# Mutations in an antibody Fv against a DUF1659 domain-containing protein

A phenylalanine on a helix, with isoleucine and leucine side chains on the following turns, marks the site addressed here on a DUF1659 domain-containing protein from Lactobacillaceae. The binder is an antibody Fv. None of its versions has been made or assayed, and all structures and outcomes are computed.

Target sequence: MKKSWLKTTATYTMVGAGHEKGMRRGFANLTEDLTADQVTEFGNILAELTGDTVEKVVLNDTKVIAA

Starting design: VH: QVQLVQSGAEVKKPGSSVKVSCKASGGSIIDWIISWVRQAPGQGLEWMGWIVVRIQLPNYAQKFQGRVIITADESSNTAYMELNSLKSEDTAVYYCAKGTFRKRRGGGRLFFIGFDIWGQGTMVTVSS VL: DIVLTQTPLSLPVSLGDQASISCRSSQSDVDDGGIPSYHWYLQKPGQSPKLLIYKRSNRASGVPDRFSGSGSGTDFTLKISRVEAEDLGVYFCSQEDESDHQTFGAGTKLELK

In silico complex, binder last:
Amino acid sequence: MKKSWLKTTATYTMVGAGHEKGMRRGFANLTEDLTADQVTEFGNILAELTGDTVEKVVLNDTKVIAA
Amino acid sequence: QVQLVQSGAEVKKPGSSVKVSCKASGGSIIDWIISWVRQAPGQGLEWMGWIVVRIQLPNYAQKFQGRVIITADESSNTAYMELNSLKSEDTAVYYCAKGTFRKRRGGGRLFFIGFDIWGQGTMVTVSS
Amino acid sequence: DIVLTQTPLSLPVSLGDQASISCRSSQSDVDDGGIPSYHWYLQKPGQSPKLLIYKRSNRASGVPDRFSGSGSGTDFTLKISRVEAEDLGVYFCSQEDESDHQTFGAGTKLELK
Repeated sequence: MKKSWLKTTATYTMVGAGHEKGMRRGFANLTEDLTADQVTEFGNILAELTGDTVEKVVLNDTKVIAA
Repeated sequence: QVQLVQSGAEVKKPGSSVKVSCKASGGSIIDWIISWVRQAPGQGLEWMGWIVVRIQLPNYAQKFQGRVIITADESSNTAYMELNSLKSEDTAVYYCAKGTFRKRRGGGRLFFIGFDIWGQGTMVTVSS
Repeated sequence: DIVLTQTPLSLPVSLGDQASISCRSSQSDVDDGGIPSYHWYLQKPGQSPKLLIYKRSNRASGVPDRFSGSGSGTDFTLKISRVEAEDLGVYFCSQEDESDHQTFGAGTKLELK
């Protein structure tokens, strides 16, 4: 049995007019080597383009154990 | 005035890799999202993935995850697509395309304005 | 996965005809922002695709007003009010999902009959 990376999803909570309690924005199929700097800078781009604030980001890494 | 110029046609054997370049002029790729789209002979368009150049963040279509590598070099104003473990069904014209997002207040979602500039295409033929 | 179904696959016309091309999506274009996620492209023979319509009904720069896009829900239409020779080629609809991943329809070939 061998553990291997399967996928990474980043979910940003965006806060702004009309969604003051937060709205989730999910981005699937990110790379295994995704860095905290990339996550932060992508959040800055999202905030600039939408006028929202990024409250938090949740990274979800999925690994599989198979033969 | 914005142009994307791709590298020339390639003939490859099954199991090998290909790397196609996409050089921009009339603007800086750092401000863009560069996508790769392929078209097999007589068939439609298939999106492979994109890169947010400013942060070097690629994102791949599920079908190509694990086989495609999309990169960009700001200093040469060039994006690249590498496809590994080639098969005959990978024979296609490969396009790079520029996408952008418009600022949109109050919407919560990015406002994609489509692929407005395309490269001329690169024919990749995979044959034994 | 989004599936886009275009009809017809081939549309023979005479110059000056009105043409109508349909695209049906397996998923609604209305999401949490109500923003259309559909685009239309034309690929002329031997050329790269060219953006015609973005976000359902917005004409891209330089696209003549004889092209119009409309639709709602899962059904979208591209209309050409008077077909000209430079309009011949293959028309593709496309849709993005919540991650901005793109899907294309199979295409509609507009050709002289």

Residues are numbered sequentially along each chain, not by an antibody scheme. In the starting model, heavy-chain Ile55 and Leu57 of CDR-H2 lie against that phenylalanine, target Phe42, while CDR-H3 covers target Leu46 and Leu49. Light-chain Ser99 of CDR-L3 hydrogen-bonds to the backbone of target Gly26 and Ala28.

## Round 1: heavy-chain F101Y and L110F, light-chain S99L

Predicted binding after these mutations is reduced, and the starting design is retained. Heavy-chain Tyr101 rests on target Leu49 as phenylalanine does, but heavy-chain Phe110 loses the leucine's contacts with target Leu46 and Leu49. Light-chain Leu99 trades the serine's hydrogen bonds for contact with target Phe42. Heavy-chain residues 58 to 60 also lose interactions with target Ala28, Asn29 and Thr31, so the cost may be spread across the interface.

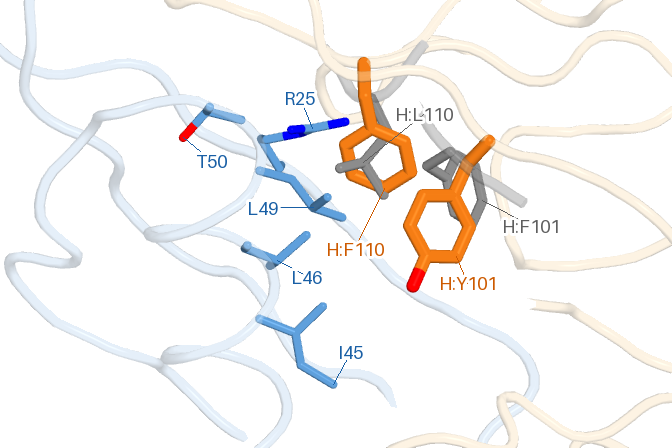
Heavy-chain L110F and F101Y near target Arg25, Leu46 and Leu49, with old side chains in gray, new ones in orange and target residues in blue. Only one of the repeated predictions is pictured each time, with dashes for its possible hydrogen bonds; only those that persist from model to model count as bonds in the text.

## Round 2: heavy-chain R104T, light-chain R56A

Between this variant and the starting design, the predicted advantage goes to the starting design. Heavy-chain Arg104 in CDR-H3 shares a backbone hydrogen bond with target Leu49, which threonine does not maintain. Its β-branched side chain may favor a different loop conformation. Light-chain position 56 in CDR-L2 has no lasting target contact with either residue.

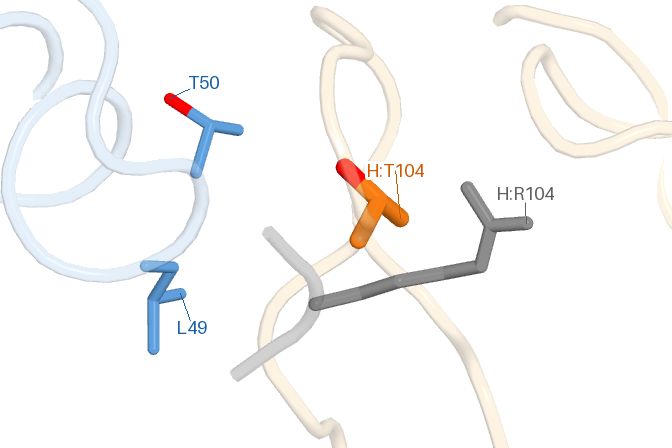
Heavy-chain R104T beside target Leu49 and Thr50.

## Round 3: heavy-chain K103R and R105K

As far as predicted binding goes, this CDR-H3 pair is strongly detrimental and is dropped. Beforehand, heavy-chain Lys103 lies against target Leu49 and heavy-chain Arg105 grazes target Thr50. Both mutations preserve positive charge, yet the variant cannot be placed reliably on the target, so no new contacts are available to explain the loss.

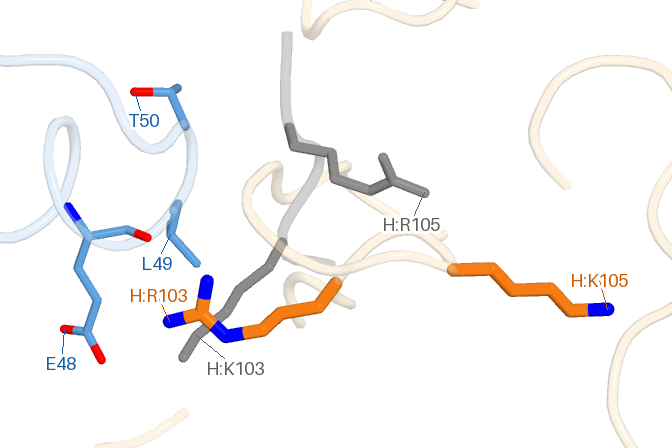
Heavy-chain K103R and R105K, overlaid on the earlier pose, with target Glu48, Leu49 and Thr50.

## Round 4: heavy-chain L57I, light-chain S99M

The prediction for this pair is a large reduction in binding, and the starting design stands. The variant has no dependable binding geometry. Isoleucine moves the branch point of heavy-chain Leu57, which contacts target Phe42, and methionine removes the light-chain Ser99 hydroxyl that bonds to target Gly26 and Ala28. Either change could be responsible.

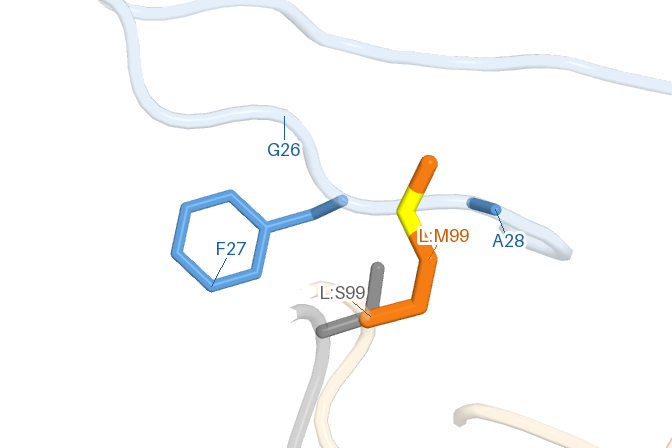
Light-chain S99M, overlaid on the earlier pose, with target Gly26, Phe27 and Ala28.

## Round 5: heavy-chain G108D, light-chain D32N

With these mutations in place, the binder is predicted to fall far short of the starting design, and neither is kept. Originally, the backbone of heavy-chain Gly108 bonds to target Arg25, and light-chain Asp32 in CDR-L1 contacts target Met23. An aspartate near an arginine might seem favorable, but the variant's placement is uncertain. CDR-H3 may need the backbone freedom of glycine here.

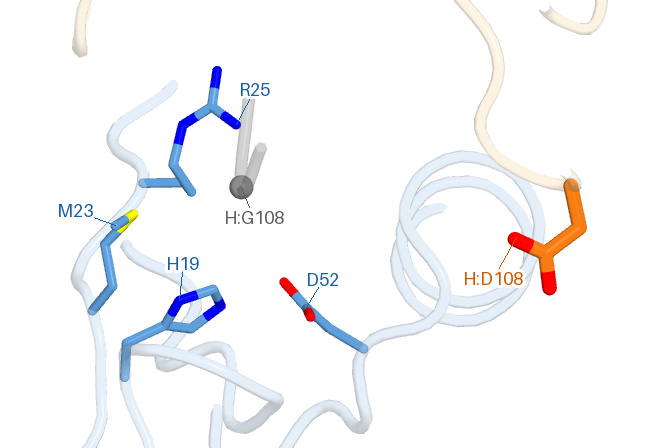
Heavy-chain G108D, overlaid on the earlier pose, with target His19, Met23, Arg25 and Asp52.

## Round 6: heavy-chain G106L and R109W

Carrying this pair, the binder is expected to bind far less readily, so the starting design remains. Heavy-chain Gly106 originally brushes target Ala17 and Thr50, while heavy-chain Arg109 lies against target Arg25 despite their like charges. Tryptophan would remove that repulsion, but no reliable complex emerges. The added bulk may be more than CDR-H3 can accommodate.

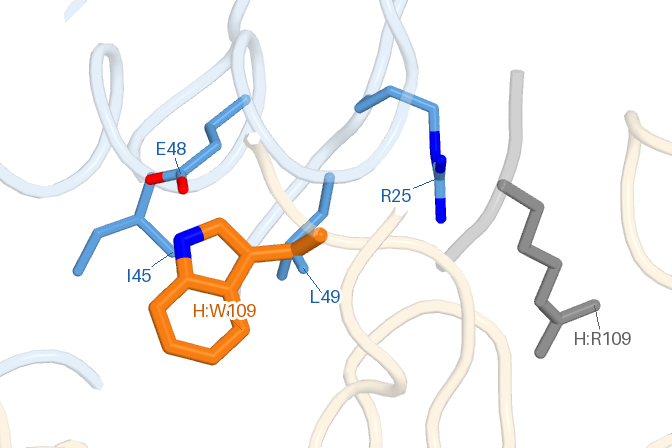
Heavy-chain R109W, overlaid on the earlier pose, with target Arg25, Ile45, Glu48 and Leu49.

## Round 7: heavy-chain P58A and F101P

Predicted binding after these mutations is improved, and the variant becomes the best design so far. Heavy-chain Pro58 only rests against target Thr31, whereas alanine hydrogen-bonds to it through the backbone. This fits the return of the amide hydrogen that proline lacks. Heavy-chain Pro101 preserves contact with target Leu49.

Elsewhere, heavy-chain Trp50 and Asn59 gain packing against target Phe42 and Leu30, respectively, as does light-chain Ser99 against target Phe27. Heavy-chain Leu110 leaves target Leu46 and Leu49, and heavy-chain Arg109 stops pressing on target Arg25. The new backbone bonding is a plausible source of the gain, although neither mutation is tested alone.

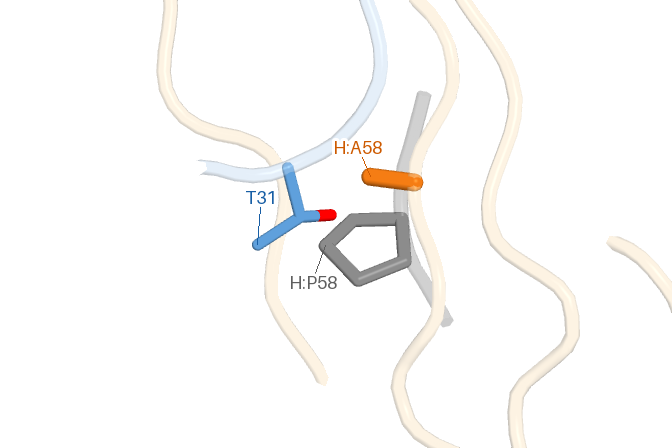
Heavy-chain P58A beside target Thr31.

## Round 8: heavy-chain A58F and R105N, light-chain E98D

Against this variant, the best design so far holds a large predicted advantage and is retained. The mutations affect heavy-chain Ala58 at target Thr31, heavy-chain Arg105 at the edge of target Thr50, and light-chain Glu98, whose backbone bonds to target Arg25. The new complex is too uncertain to read, but a phenyl ring could crowd the close backbone approach to Thr31.

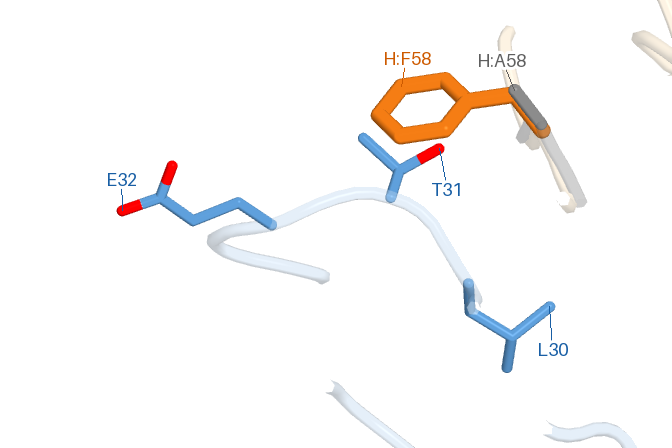
Heavy-chain A58F, overlaid on the earlier pose, with target Leu30, Thr31 and Glu32.

## Round 9: heavy-chain R109P, light-chain S99L

For predicted binding, this pair is roughly neutral and is not carried forward. The binder shifts, and light-chain Leu99 contacts target Phe42, Ile45 and Leu49 in place of the serine's partners, Gly26 and Phe27. Heavy-chain Pro109 removes the like charge near target Arg25 and skims target Glu48.

Heavy-chain Leu110 gains contact with target Glu48 and Leu49, and light-chain Asp100 exchanges its salt bridge to target Arg25 for packing against Phe27. Heavy-chain Asn59 and Pro101 lose their respective interactions with target Ala28 and Leu49. The gains and losses appear to cancel.

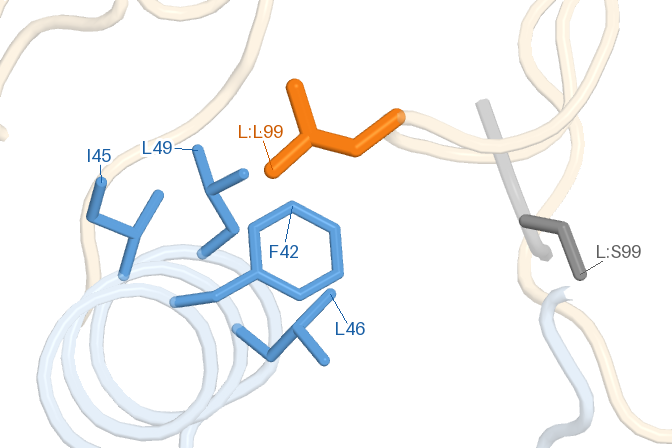
Light-chain S99L, with the old binder overlaid on the new pose, near target Phe42, Ile45, Leu46 and Leu49.

## Round 10: heavy-chain L57F and R104G, light-chain S99D

The prediction for this set is reduced binding, and it is discarded. Heavy-chain Phe57 keeps the leucine's contacts with target Leu34 and Phe42 and also reaches Leu30 and Gln38. Heavy-chain position 104 stays in marginal contact with target Leu49. Light-chain Asp99 loses the hydrogen bond to target Gly26 and only grazes Phe27. Replacing a hydroxyl with a carboxylate beside the target backbone may cost more than the wider packing returns.

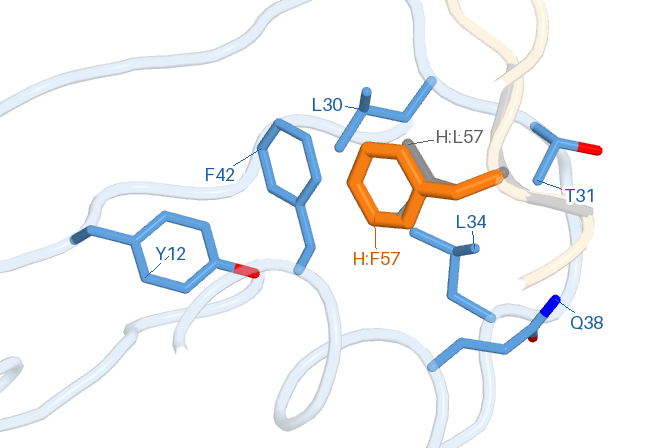
Heavy-chain L57F among target Leu30, Leu34, Gln38 and Phe42.

## Round 11: heavy-chain L57H, light-chain E98F

With this pair in place, the binder is predicted to underperform the best design so far by a wide margin, and both mutations are dropped. Its position on the target is unresolved. Histidine brings polarity to the hydrophobic contact of heavy-chain Leu57 with target Leu34 and Phe42, a likely penalty. The bulky replacement for light-chain Glu98 could also disturb its backbone bond to target Arg25.

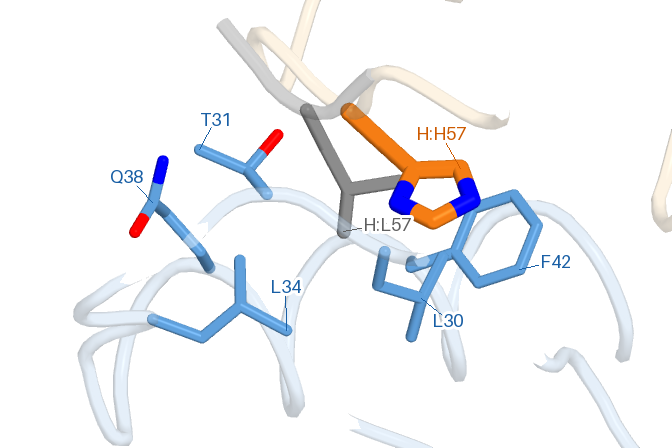
Heavy-chain L57H, overlaid on the earlier pose, with target Leu30, Leu34, Gln38 and Phe42.

## Round 12: heavy-chain R54K and I55V, light-chain R56A

Carrying these mutations, the binder is expected to bind more readily, and all are kept. Heavy-chain Val55 retains the isoleucine's backbone bond to target Gln38 and its contacts with Glu41 and Phe42, and now also packs against Gln38. The smaller side chain may sit more snugly on the helix. Heavy-chain Lys54 brushes target Glu41, whereas arginine has no stable partner.

Light-chain Ala56 makes no lasting contact, as in round 2, and light-chain Ser99 loses its packing against target Phe27. These small changes do not establish which mutation helps.

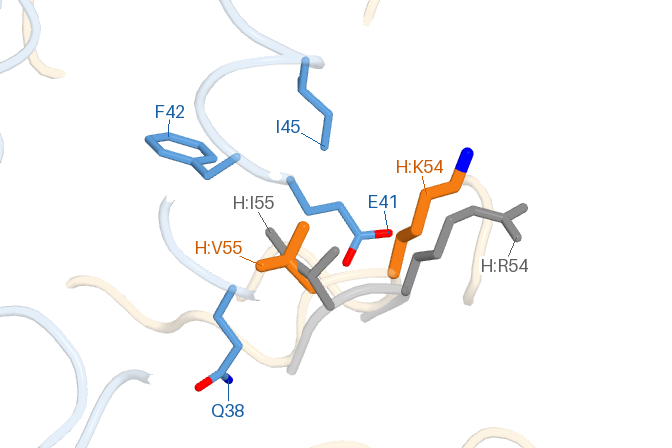
Heavy-chain I55V and R54K beside target Gln38, Glu41, Phe42 and Ile45.

## Round 13: heavy-chain N59S, light-chain E98Q

Computed binding after this pair is improved, making it the best design so far. Heavy-chain Ser59 keeps the bond to the backbone of target Ala28 but gives up the asparagine's interactions with Asn29 and Leu30. Light-chain Gln98 preserves the backbone bond to target Arg25, which needs no side-chain charge. Light-chain Ser99 regains its bond to target Ala28, and light-chain His101 now rests on that residue. The smaller serine may let CDR-L3 settle closer, though the neutral glutamine could also contribute.

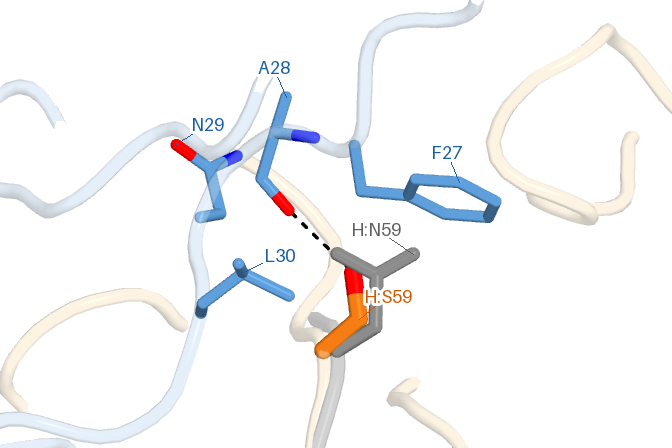
Heavy-chain N59S beside target Phe27, Ala28, Asn29 and Leu30.

## Round 14: heavy-chain L57K and K103T

Between this variant and the best design so far, the prediction heavily favors the latter, which stays. No trustworthy pose is obtained. Heavy-chain Lys57 would put a charge where leucine meets target Leu34 and Phe42. Heavy-chain Lys103 lies along target Glu48 and Leu49 and forms a salt bridge with Glu48, which threonine cannot reproduce. Both changes are plausibly costly.

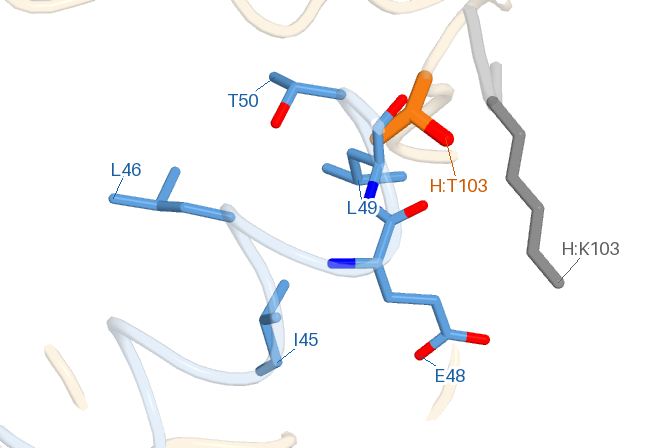
Heavy-chain K103T, overlaid on the earlier pose, with target Ile45, Glu48 and Leu49.

## Round 15: heavy-chain R105N, light-chain Q98N

As far as modelled binding goes, these mutations are about neutral and are not adopted. Heavy-chain Asn105 loses the arginine's glancing contacts with target Ala17 and Thr50. Light-chain Asn98 keeps the backbone bond to target Arg25 and adds packing against it. The tolerance of R105N here suggests that the loss in round 8 owes more to its companion mutations.

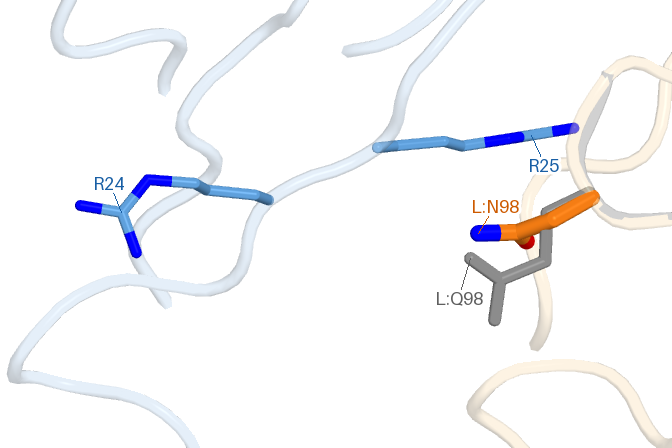
Light-chain Q98N beside target Arg24 and Arg25.

## Round 16: heavy-chain K103R, light-chain S99G

The prediction for this pair is much weaker binding, and it is set aside. Heavy-chain Arg103 still contacts target Leu49 but bonds to the backbone of Glu48 instead of forming the salt bridge. Light-chain Gly99 loses the serine's bonds to target Gly26 and Ala28.

Heavy-chain Trp50 and Leu110 both leave target Phe42, the leucine moving to Leu49. Light-chain Asp100 loses its salt bridge with target Arg25, although light-chain Gln98 engages that arginine more fully. K103R also appears in round 3, which suggests a preference for lysine without isolating it.

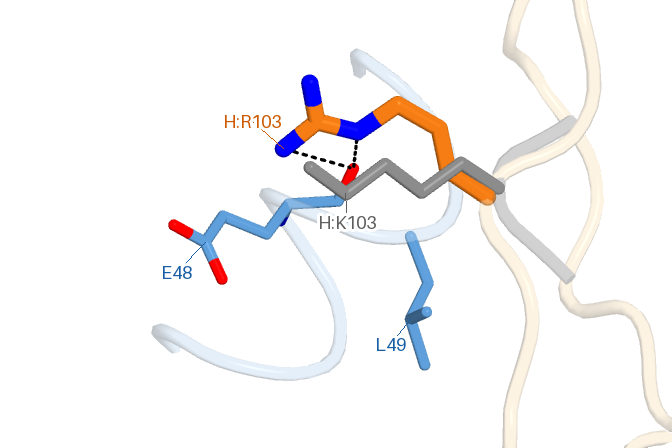
Heavy-chain K103R beside target Glu48 and Leu49.

## Round 17: heavy-chain V55T, A58F and L110F

With these mutations in place, the binder is predicted to trail far behind the best design so far, and none is kept. The variant lacks a reliable placement. Heavy-chain Thr55 adds a hydroxyl where valine meets target Gln38, Glu41 and Phe42. Phenylalanines replace heavy-chain Ala58 at target Thr31 and heavy-chain Leu110 at target Phe42. These accompany losses in rounds 8 and 1, respectively, consistent with limited room at both positions.

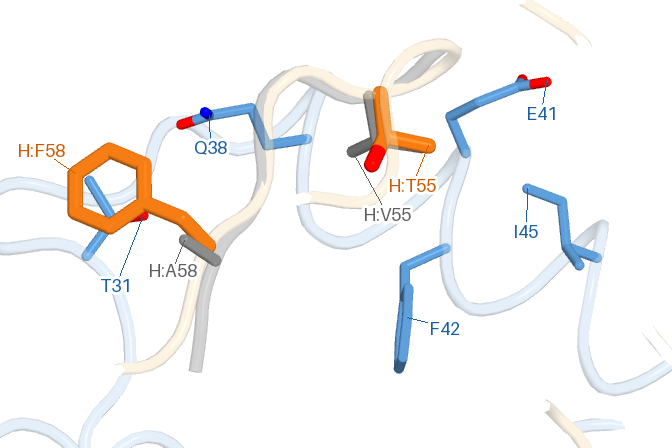
Heavy-chain V55T and A58F with target Thr31, Gln38, Glu41, Phe42 and Ile45.

## The resulting design and what the target favors

The best design overall comes from round 13 and is predicted to bind far better than the start. It carries heavy-chain R54K, I55V, P58A, N59S and F101P, with light-chain R56A and E98Q.

Final design: VH: QVQLVQSGAEVKKPGSSVKVSCKASGGSIIDWIISWVRQAPGQGLEWMGWIVVKVQLASYAQKFQGRVIITADESSNTAYMELNSLKSEDTAVYYCAKGTPRKRRGGGRLFFIGFDIWGQGTMVTVSS VL: DIVLTQTPLSLPVSLGDQASISCRSSQSDVDDGGIPSYHWYLQKPGQSPKLLIYKASNRASGVPDRFSGSGSGTDFTLKISRVEAEDLGVYFCSQEDQSDHQTFGAGTKLELK

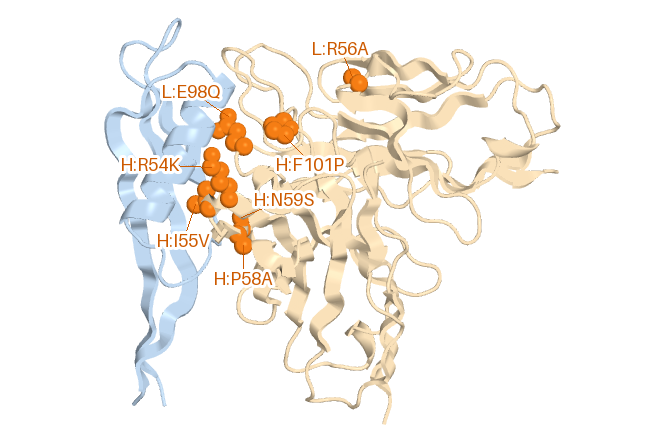
The whole final complex, with the target in pale blue, the binder in pale orange and side chains that differ from the start as orange spheres.

The predictions favor a hydrophobic cluster around target Phe42, formed by heavy-chain Trp50, Val52, Val55, Leu57 and Leu110. Further along the helix, they favor heavy-chain Pro101 and the Arg104 backbone against target Leu49, with heavy-chain Lys103 pairing with target Glu48.

Along the target strand and loop from Arg25 to Thr31, they favor small residues and hydrogen bonds involving the backbone. Heavy-chain Ala58 meets target Thr31, heavy-chain Ser59 meets target Ala28, and light-chain Ser99 meets target Gly26 and Ala28. Heavy-chain Tyr60 and Gln62 hold target Asn29. Target Arg25 is met by the charge of light-chain Asp100 and the backbones of heavy-chain Gly108 and light-chain Gln98.

Because every variant combines mutations, individual preferences remain inferences. In the heavy chain, the predictions favor keeping Leu57 and Lys103 even over close chemical relatives, leaving Gly106 and Gly108 small, and avoiding phenylalanine at positions 58 and 110. At light-chain position 99 they favor serine over methionine, aspartate or glycine, while leucine at best breaks even, in a shifted pose.